Biochemist: The target is a YchJ-like middle NTF2-like domain-containing protein from Thalassotalea, possibly just one domain of it: MLCLCGSKQNENACCKRIVEGSRVANFPEQLMRSRYYSYAVKNVNYLCNTYTSPQKVASLKADISAWCQQTQWLKLVIHDAENISREEFMQRASNAQSSLLPTVTFSAFFIVDNVYCQMSEKSRFTVEDNQWRYESGDVIEQIEIAKLTRNSPCPCESGKKYKRCCMR

The starting design is a 69-residue minibinder: MTAEELAEFVKNSPEAEAVRARYRRDGRPDLARLSPVIRVRDPDNPDRVYVGLVVELDEDGDLEVRFLF

A model of the two together, with the target as the first chain:
Amino acid sequence: MLCLCGSKQNENACCKRIVEGSRVANFPEQLMRSRYYSYAVKNVNYLCNTYTSPQKVASLKADISAWCQQTQWLKLVIHDAENISREEFMQRASNAQSSLLPTVTFSAFFIVDNVYCQMSEKSRFTVEDNQWRYESGDVIEQIEIAKLTRNSPCPCESGKKYKRCCMR
Amino acid sequence: MTAEELAEFVKNSPEAEAVRARYRRDGRPDLARLSPVIRVRDPDNPDRVYVGLVVELDEDGDLEVRFLF
Repeated sequence: MLCLCGSKQNENACCKRIVEGSRVANFPEQLMRSRYYSYAVKNVNYLCNTYTSPQKVASLKADISAWCQQTQWLKLVIHDAENISREEFMQRASNAQSSLLPTVTFSAFFIVDNVYCQMSEKSRFTVEDNQWRYESGDVIEQIEIAKLTRNSPCPCESGKKYKRCCMR
Repeated sequence: MTAEELAEFVKNSPEAEAVRARYRRDGRPDLARLSPVIRVRDPDNPDRVYVGLVVELDEDGDLEVRFLF
């Protein structure tokens, strides 16, 4: 099965290996793709574990679970990624070179309450415990593309009606 | 926009006021079971709709909203 992150790789060679722990995300883009994959497959634990420590508040797991239950994710497009290895980032930080965090800019397309939406964000990543973590992000755009009815063309572009595709 | 700027925009929206008014009238639901999605339209750009999860309503009536990612 192709990876839901849109990489065109088999999921077992892509995000599924990272989420299951048999491969470590070495670059910010890989972490971003694995987090999107985890929203799509509703892997709440992986999402919670990949936030930075200040974000791991007591309500985080419930909040992420509520998000996963109310959204359906259709597509990810990576526009730009500042891919630096974990080792290079940690070396840069130990040399006191900069507080600048590498970023990934993306658009994600999802359905919530039968509304097809696009979000775009510039996300920042840092390393904690020798692993990439999502630190923060700036919303570039969030738009409502379409309100869906049962007979709308499905936004996943399967060629099916919504009621026979993503609505199910 | 930053997460802080977005939170302030949503906090001041008519949609957030509608949520506050409903909670004052009906009491606060158990947000752990019923954390509602709020969709806040930008009045200056009607195609822009910010989607967040209402995770808290504090004693001053301020909404706390979690955004995606």

Where does it sit?

Structural biologist: Between target helices carrying Y39, D63 and W67 and a sheet carrying F106 and M119. The binder's backbone also pairs with the target strand at V139, Q142 and E144. All structures and binding effects here are computed, not measured. Each trial mutates the reference, meaning the best binder so far.

Biochemist: Take L68H. That loop leucine rests against target W67.

Structural biologist: Computed binding goes down, and the variant has no reliable placement. Histidine is probably too polar to replace leucine against the tryptophan ring.

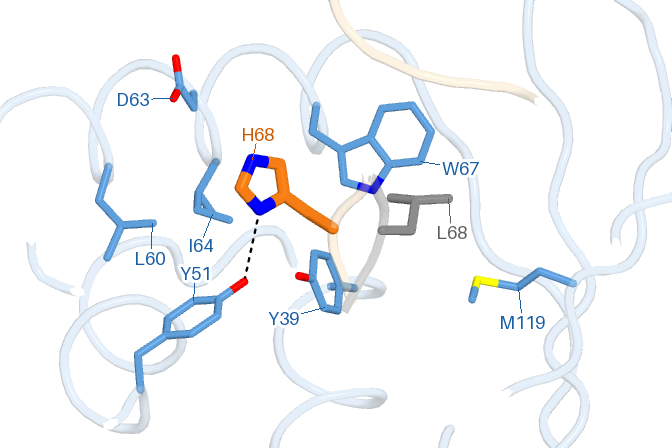
L68H near target D63, I64 and W67, with the old side chain gray, the new one orange and target residues blue. Only one of the repeated predictions is pictured each time, with dashes for its possible hydrogen bonds; the text counts only contacts that most of the models share.

Biochemist: What about L6F, in the first helix, where leucine touches target V139?

Structural biologist: Predicted binding is essentially unchanged. F6 meets target Q142 instead, and binder F67 picks up V139 and Q142, while binder Y50 and L53 lose target Q142 and A66, respectively. The gains and losses seem to cancel.

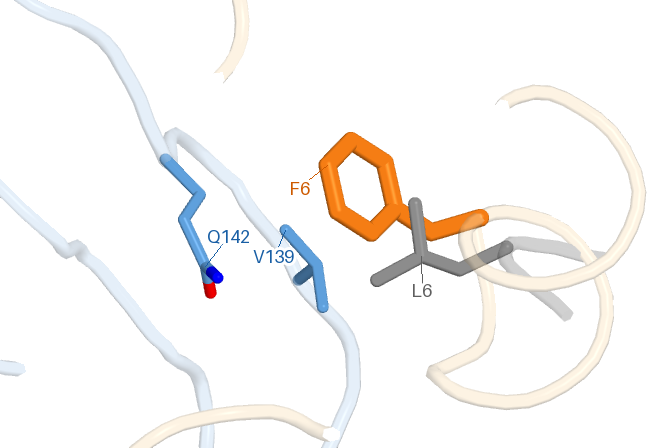
L6F with target V139 and Q142.

Biochemist: And A3H/L68F? The helix alanine grazes target G137, and L68 lies on target W67.

Structural biologist: That brings a large predicted gain and becomes the reference. H3 hydrogen-bonds to target E121, while F68 covers target D63, I64 and W67. Histidine can reach a carboxylate that alanine cannot, and phenylalanine offers a broader nonpolar face. Either or both could be responsible.

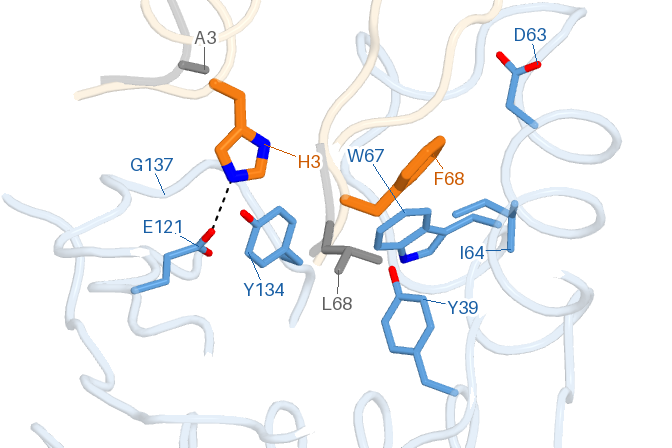
A3H/L68F with target D63, I64, W67, E121 and G137.

Biochemist: In R66H/F68E, the third strand's arginine starts out salt-bridged to target D63, and F68 has those helix contacts.

Structural biologist: The modelled interface deteriorates sharply, leaving no trustworthy pose. Histidine is shorter and mostly neutral, while glutamate would bring negative charge near target D63. Both plausibly hurt, but their effects cannot be separated.

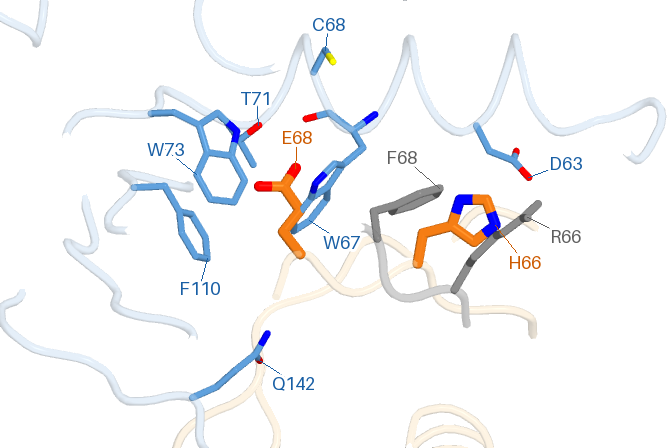
R66H/F68E overlaid on the reference pose, with target D63, W67 and W73.

Biochemist: How does L53F/F68L fare? L53, on the second strand, touches target D63, A66 and W67, much like F68.

Structural biologist: Predicted binding is reduced. F53 keeps only W67, and L68 shifts to target W67, W73, F110 and M119. Binder R66 gains W67, but binder V51 loses both W67 and F110. Swapping the large and small side chains apparently disturbs their shared packing.

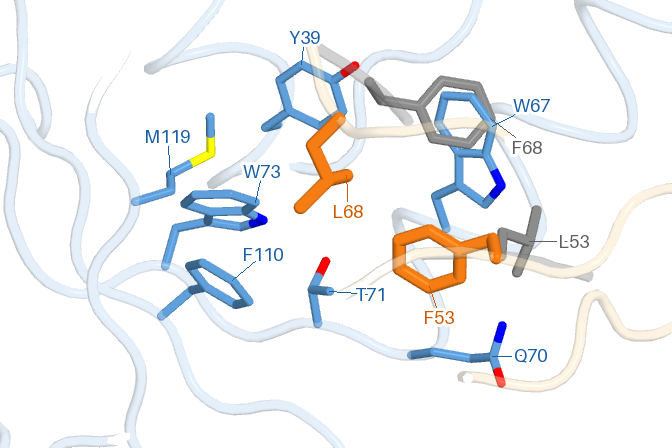
L53F/F68L with target W67, W73, F110 and M119.

Biochemist: Consider H3A/Y50H. H3 bonds to target E121, and Y50, on the second strand, leans on target Q142.

Structural biologist: Computed binding falls steeply, with no dependable pose. Alanine cannot make that hydrogen bond, and histidine offers less surface than tyrosine. Either change might account for it.

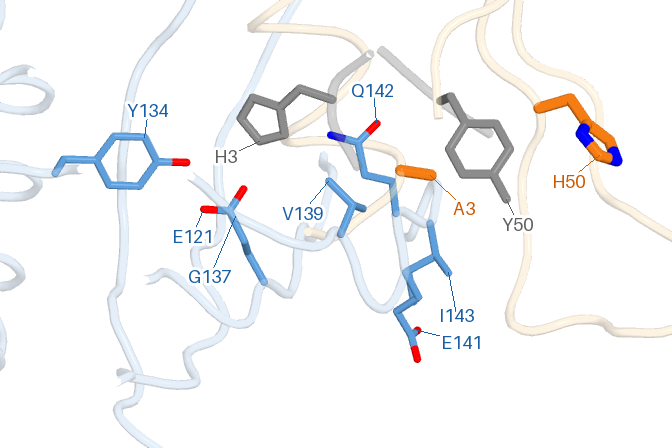
H3A/Y50H overlaid on the reference pose, with target E121 and Q142.

Biochemist: What does L53R/F68K do to the two residues lying against target D63 and W67?

Structural biologist: The pair is predicted to impair binding severely. R53 keeps W67 and salt-bridges to D63, but K68 turns toward target Q55 and Y134. Binder H3 gains some packing, yet binder R41 loses its salt bridge to target E144, and binder V49 its backbone bond to target Q142. A new ion pair seemingly cannot repay the lost nonpolar packing and strand pairing.

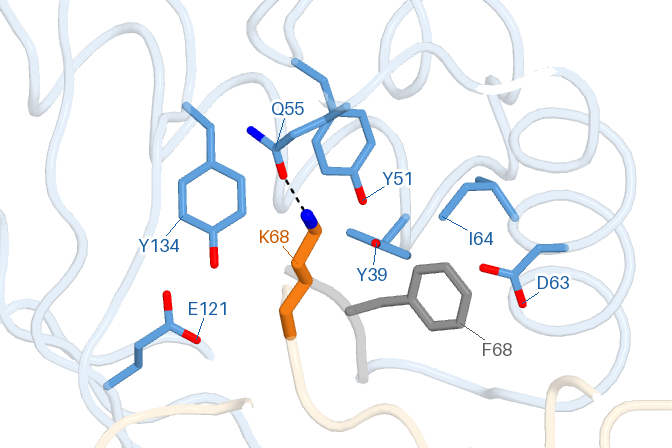
F68K, from L53R/F68K, with target Q55, D63, I64 and Y134.

Biochemist: R39S replaces a first-strand arginine that salt-bridges to target D113 and E144.

Structural biologist: Computed binding hardly moves. Serine makes no lasting contact, and binder V51 loses target F110. Those bridges may be worth little, as is common where water competes for the charges.

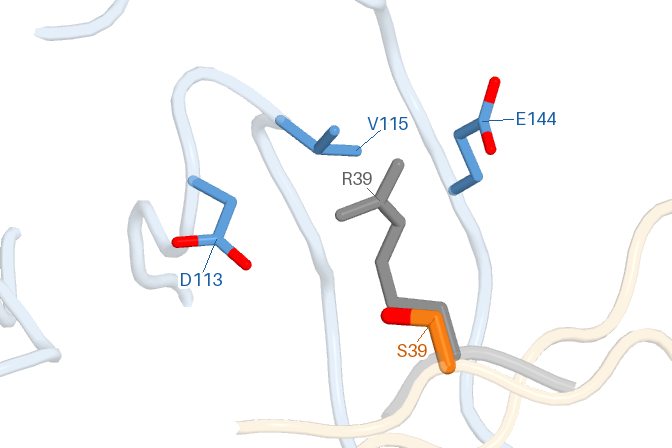
R39S with target D113, V115 and E144.

Biochemist: What of F69E? This C-terminal residue nestles among target M32, Y36, Y39, F106 and M119, and its backbone bonds to target R35 and Y51.

Structural biologist: It causes a large predicted loss, and the binder's position becomes uncertain. Burying a charged side chain among aromatics and methionines is probably too costly.

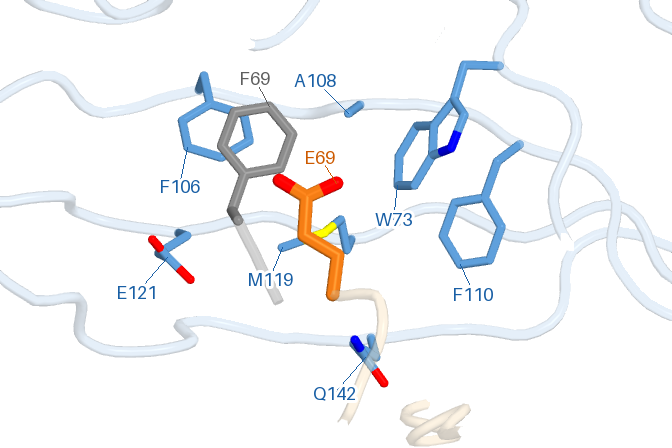
F69E overlaid on the reference pose, with target W73, F106 and M119.

Biochemist: And F69M, replacing the same ring in that pocket?

Structural biologist: Predicted binding is improved, so this becomes the reference. M69 keeps target Y39, F106 and M119, adds W73, and gives up M32 and Y36. Its backbone now bonds to target R35 and Y39. Methionine stays nonpolar, and its flexibility may let it fit better than a rigid ring.

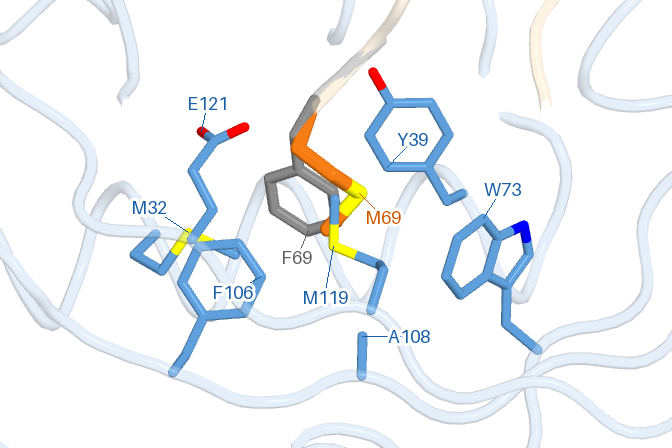
F69M with target M32, Y39, W73, F106 and M119.

Biochemist: R48Q changes a loop arginine that only brushes target I140 through I143.

Structural biologist: There is no appreciable predicted change. Q48 rests on target E141 and hydrogen-bonds to the backbone of Q142, but these peripheral contacts appear to add little.

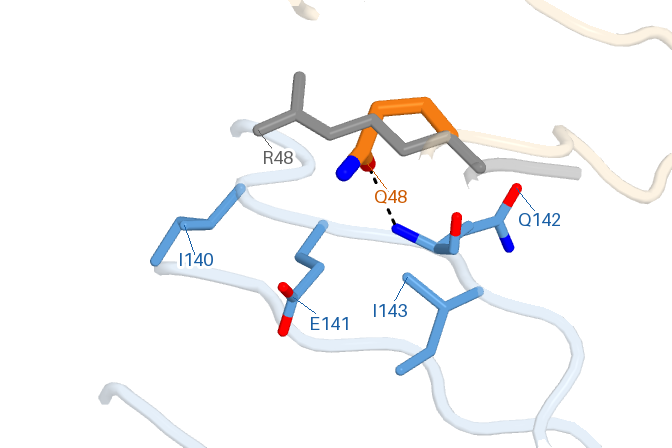
R48Q with target I140, E141, Q142 and I143.

Biochemist: How about F9L? That first-helix phenylalanine has no persistent target contact.

Structural biologist: Computed binding drops sharply. Leucine has none either, but binder V51 loses its backbone hydrogen bond to target Q142. Direct contacts don't explain this. Perhaps the ring supports the binder's own fold and so positions its strand.

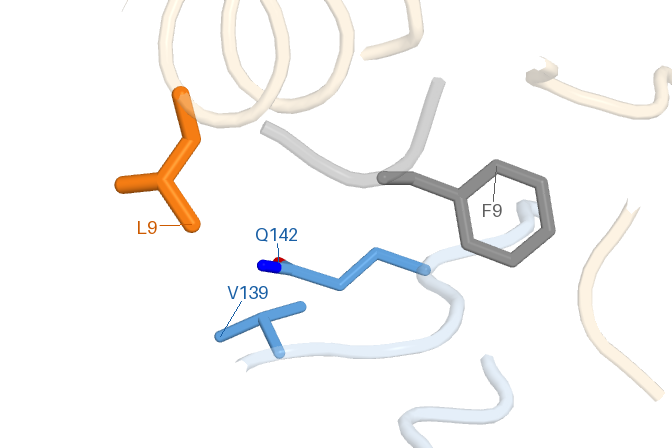
F9L near target V139 and Q142, with the old binder overlaid on the new pose.

Biochemist: And F9L/E64R? Like F9, the third-strand E64 makes no steady contact with the target.

Structural biologist: The predicted loss is large, with no credible pose. F9L does heavy damage alone, so all we learn about E64R is that it fails to compensate.

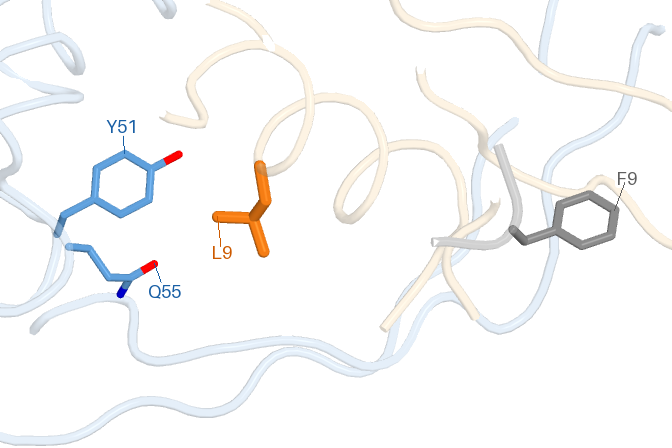
F9L, from F9L/E64R, overlaid on the reference pose with target Y51 and Q55.

Biochemist: D47Y alters a loop residue whose backbone pairs with that of target E144.

Structural biologist: Predicted binding stays about level. Tyrosine keeps the same backbone bond, which presumably explains why such a different side chain is tolerated.

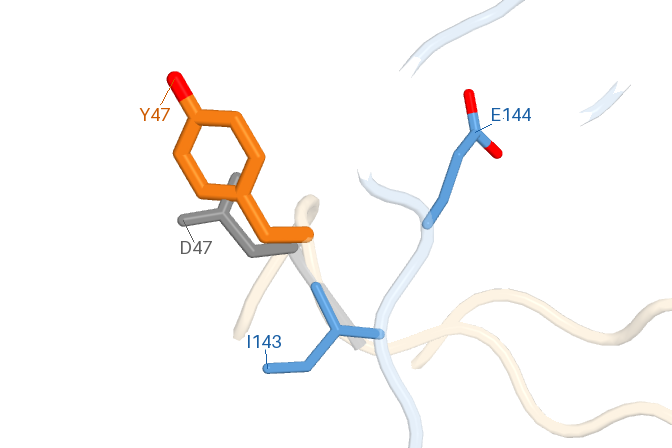
D47Y with target I143 and E144.

Biochemist: What happens with V55L, where the second strand touches target D63?

Structural biologist: The modelled interface deteriorates greatly. Leucine still touches D63, so the contacts give no explanation. Valine's compact, beta-branched shape may suit this strand better.

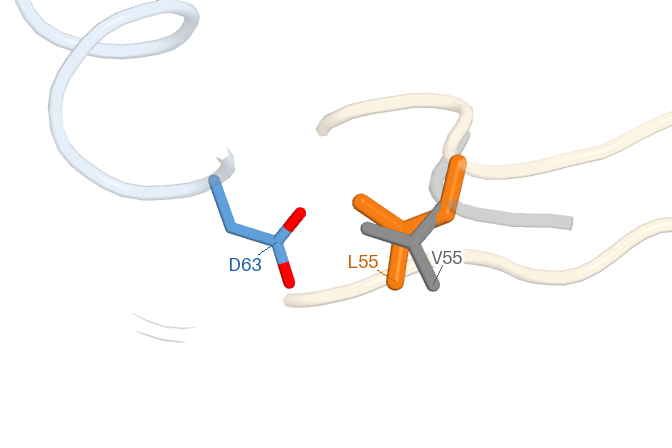
V55L with target D63.

Biochemist: P36E replaces a first-strand proline that skims target Q70.

Structural biologist: Computed binding goes up, making this the reference. Glutamate forms no stable target contact, but binder R33 gains a salt bridge to target D63. The benefit looks indirect: removing proline's constraint may let the preceding loop reposition.

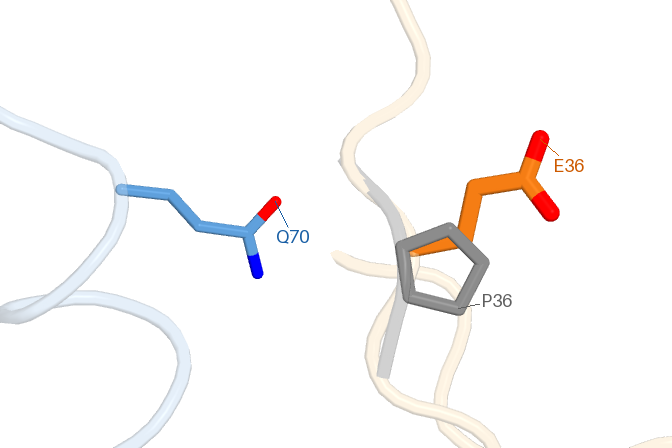
P36E with target Q70.

Biochemist: Which design comes out best overall?

Structural biologist: The one carrying A3H/P36E/L68F/F69M. Its predicted binding is far better than the start's, and its modelled interface is confident: MTHEELAEFVKNSPEAEAVRARYRRDGRPDLARLSEVIRVRDPDNPDRVYVGLVVELDEDGDLEVRFFM

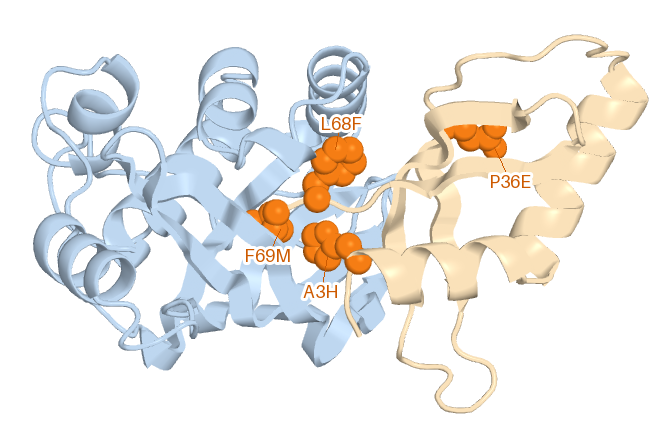
The final complex, with the target pale blue, the binder pale orange and side chains that differ from the start as orange spheres.

Biochemist: So what does this target want from a binder?

Structural biologist: The predictions favor a nonpolar C-terminus. Methionine at binder position 69 fits among target Y39, W73, F106 and M119, while F68, V37, V51 and L53 of the binder surround target W67. Binder M1, D47, V49 and V51 make backbone bonds along the target strand from V139 to E144.

Around that core, the best model has binder H3 bonding to target E121 and Y134, and binder R33 and R66 pairing with target D63, though none was tested alone. Glutamate beats proline at binder position 36, while positions 6, 39, 47 and 48 tolerated the changes tried.

The predictions argue against polar or charged side chains at 68, a charge at 69, and even conservative-looking swaps of the binder's F9 or V55 for leucine.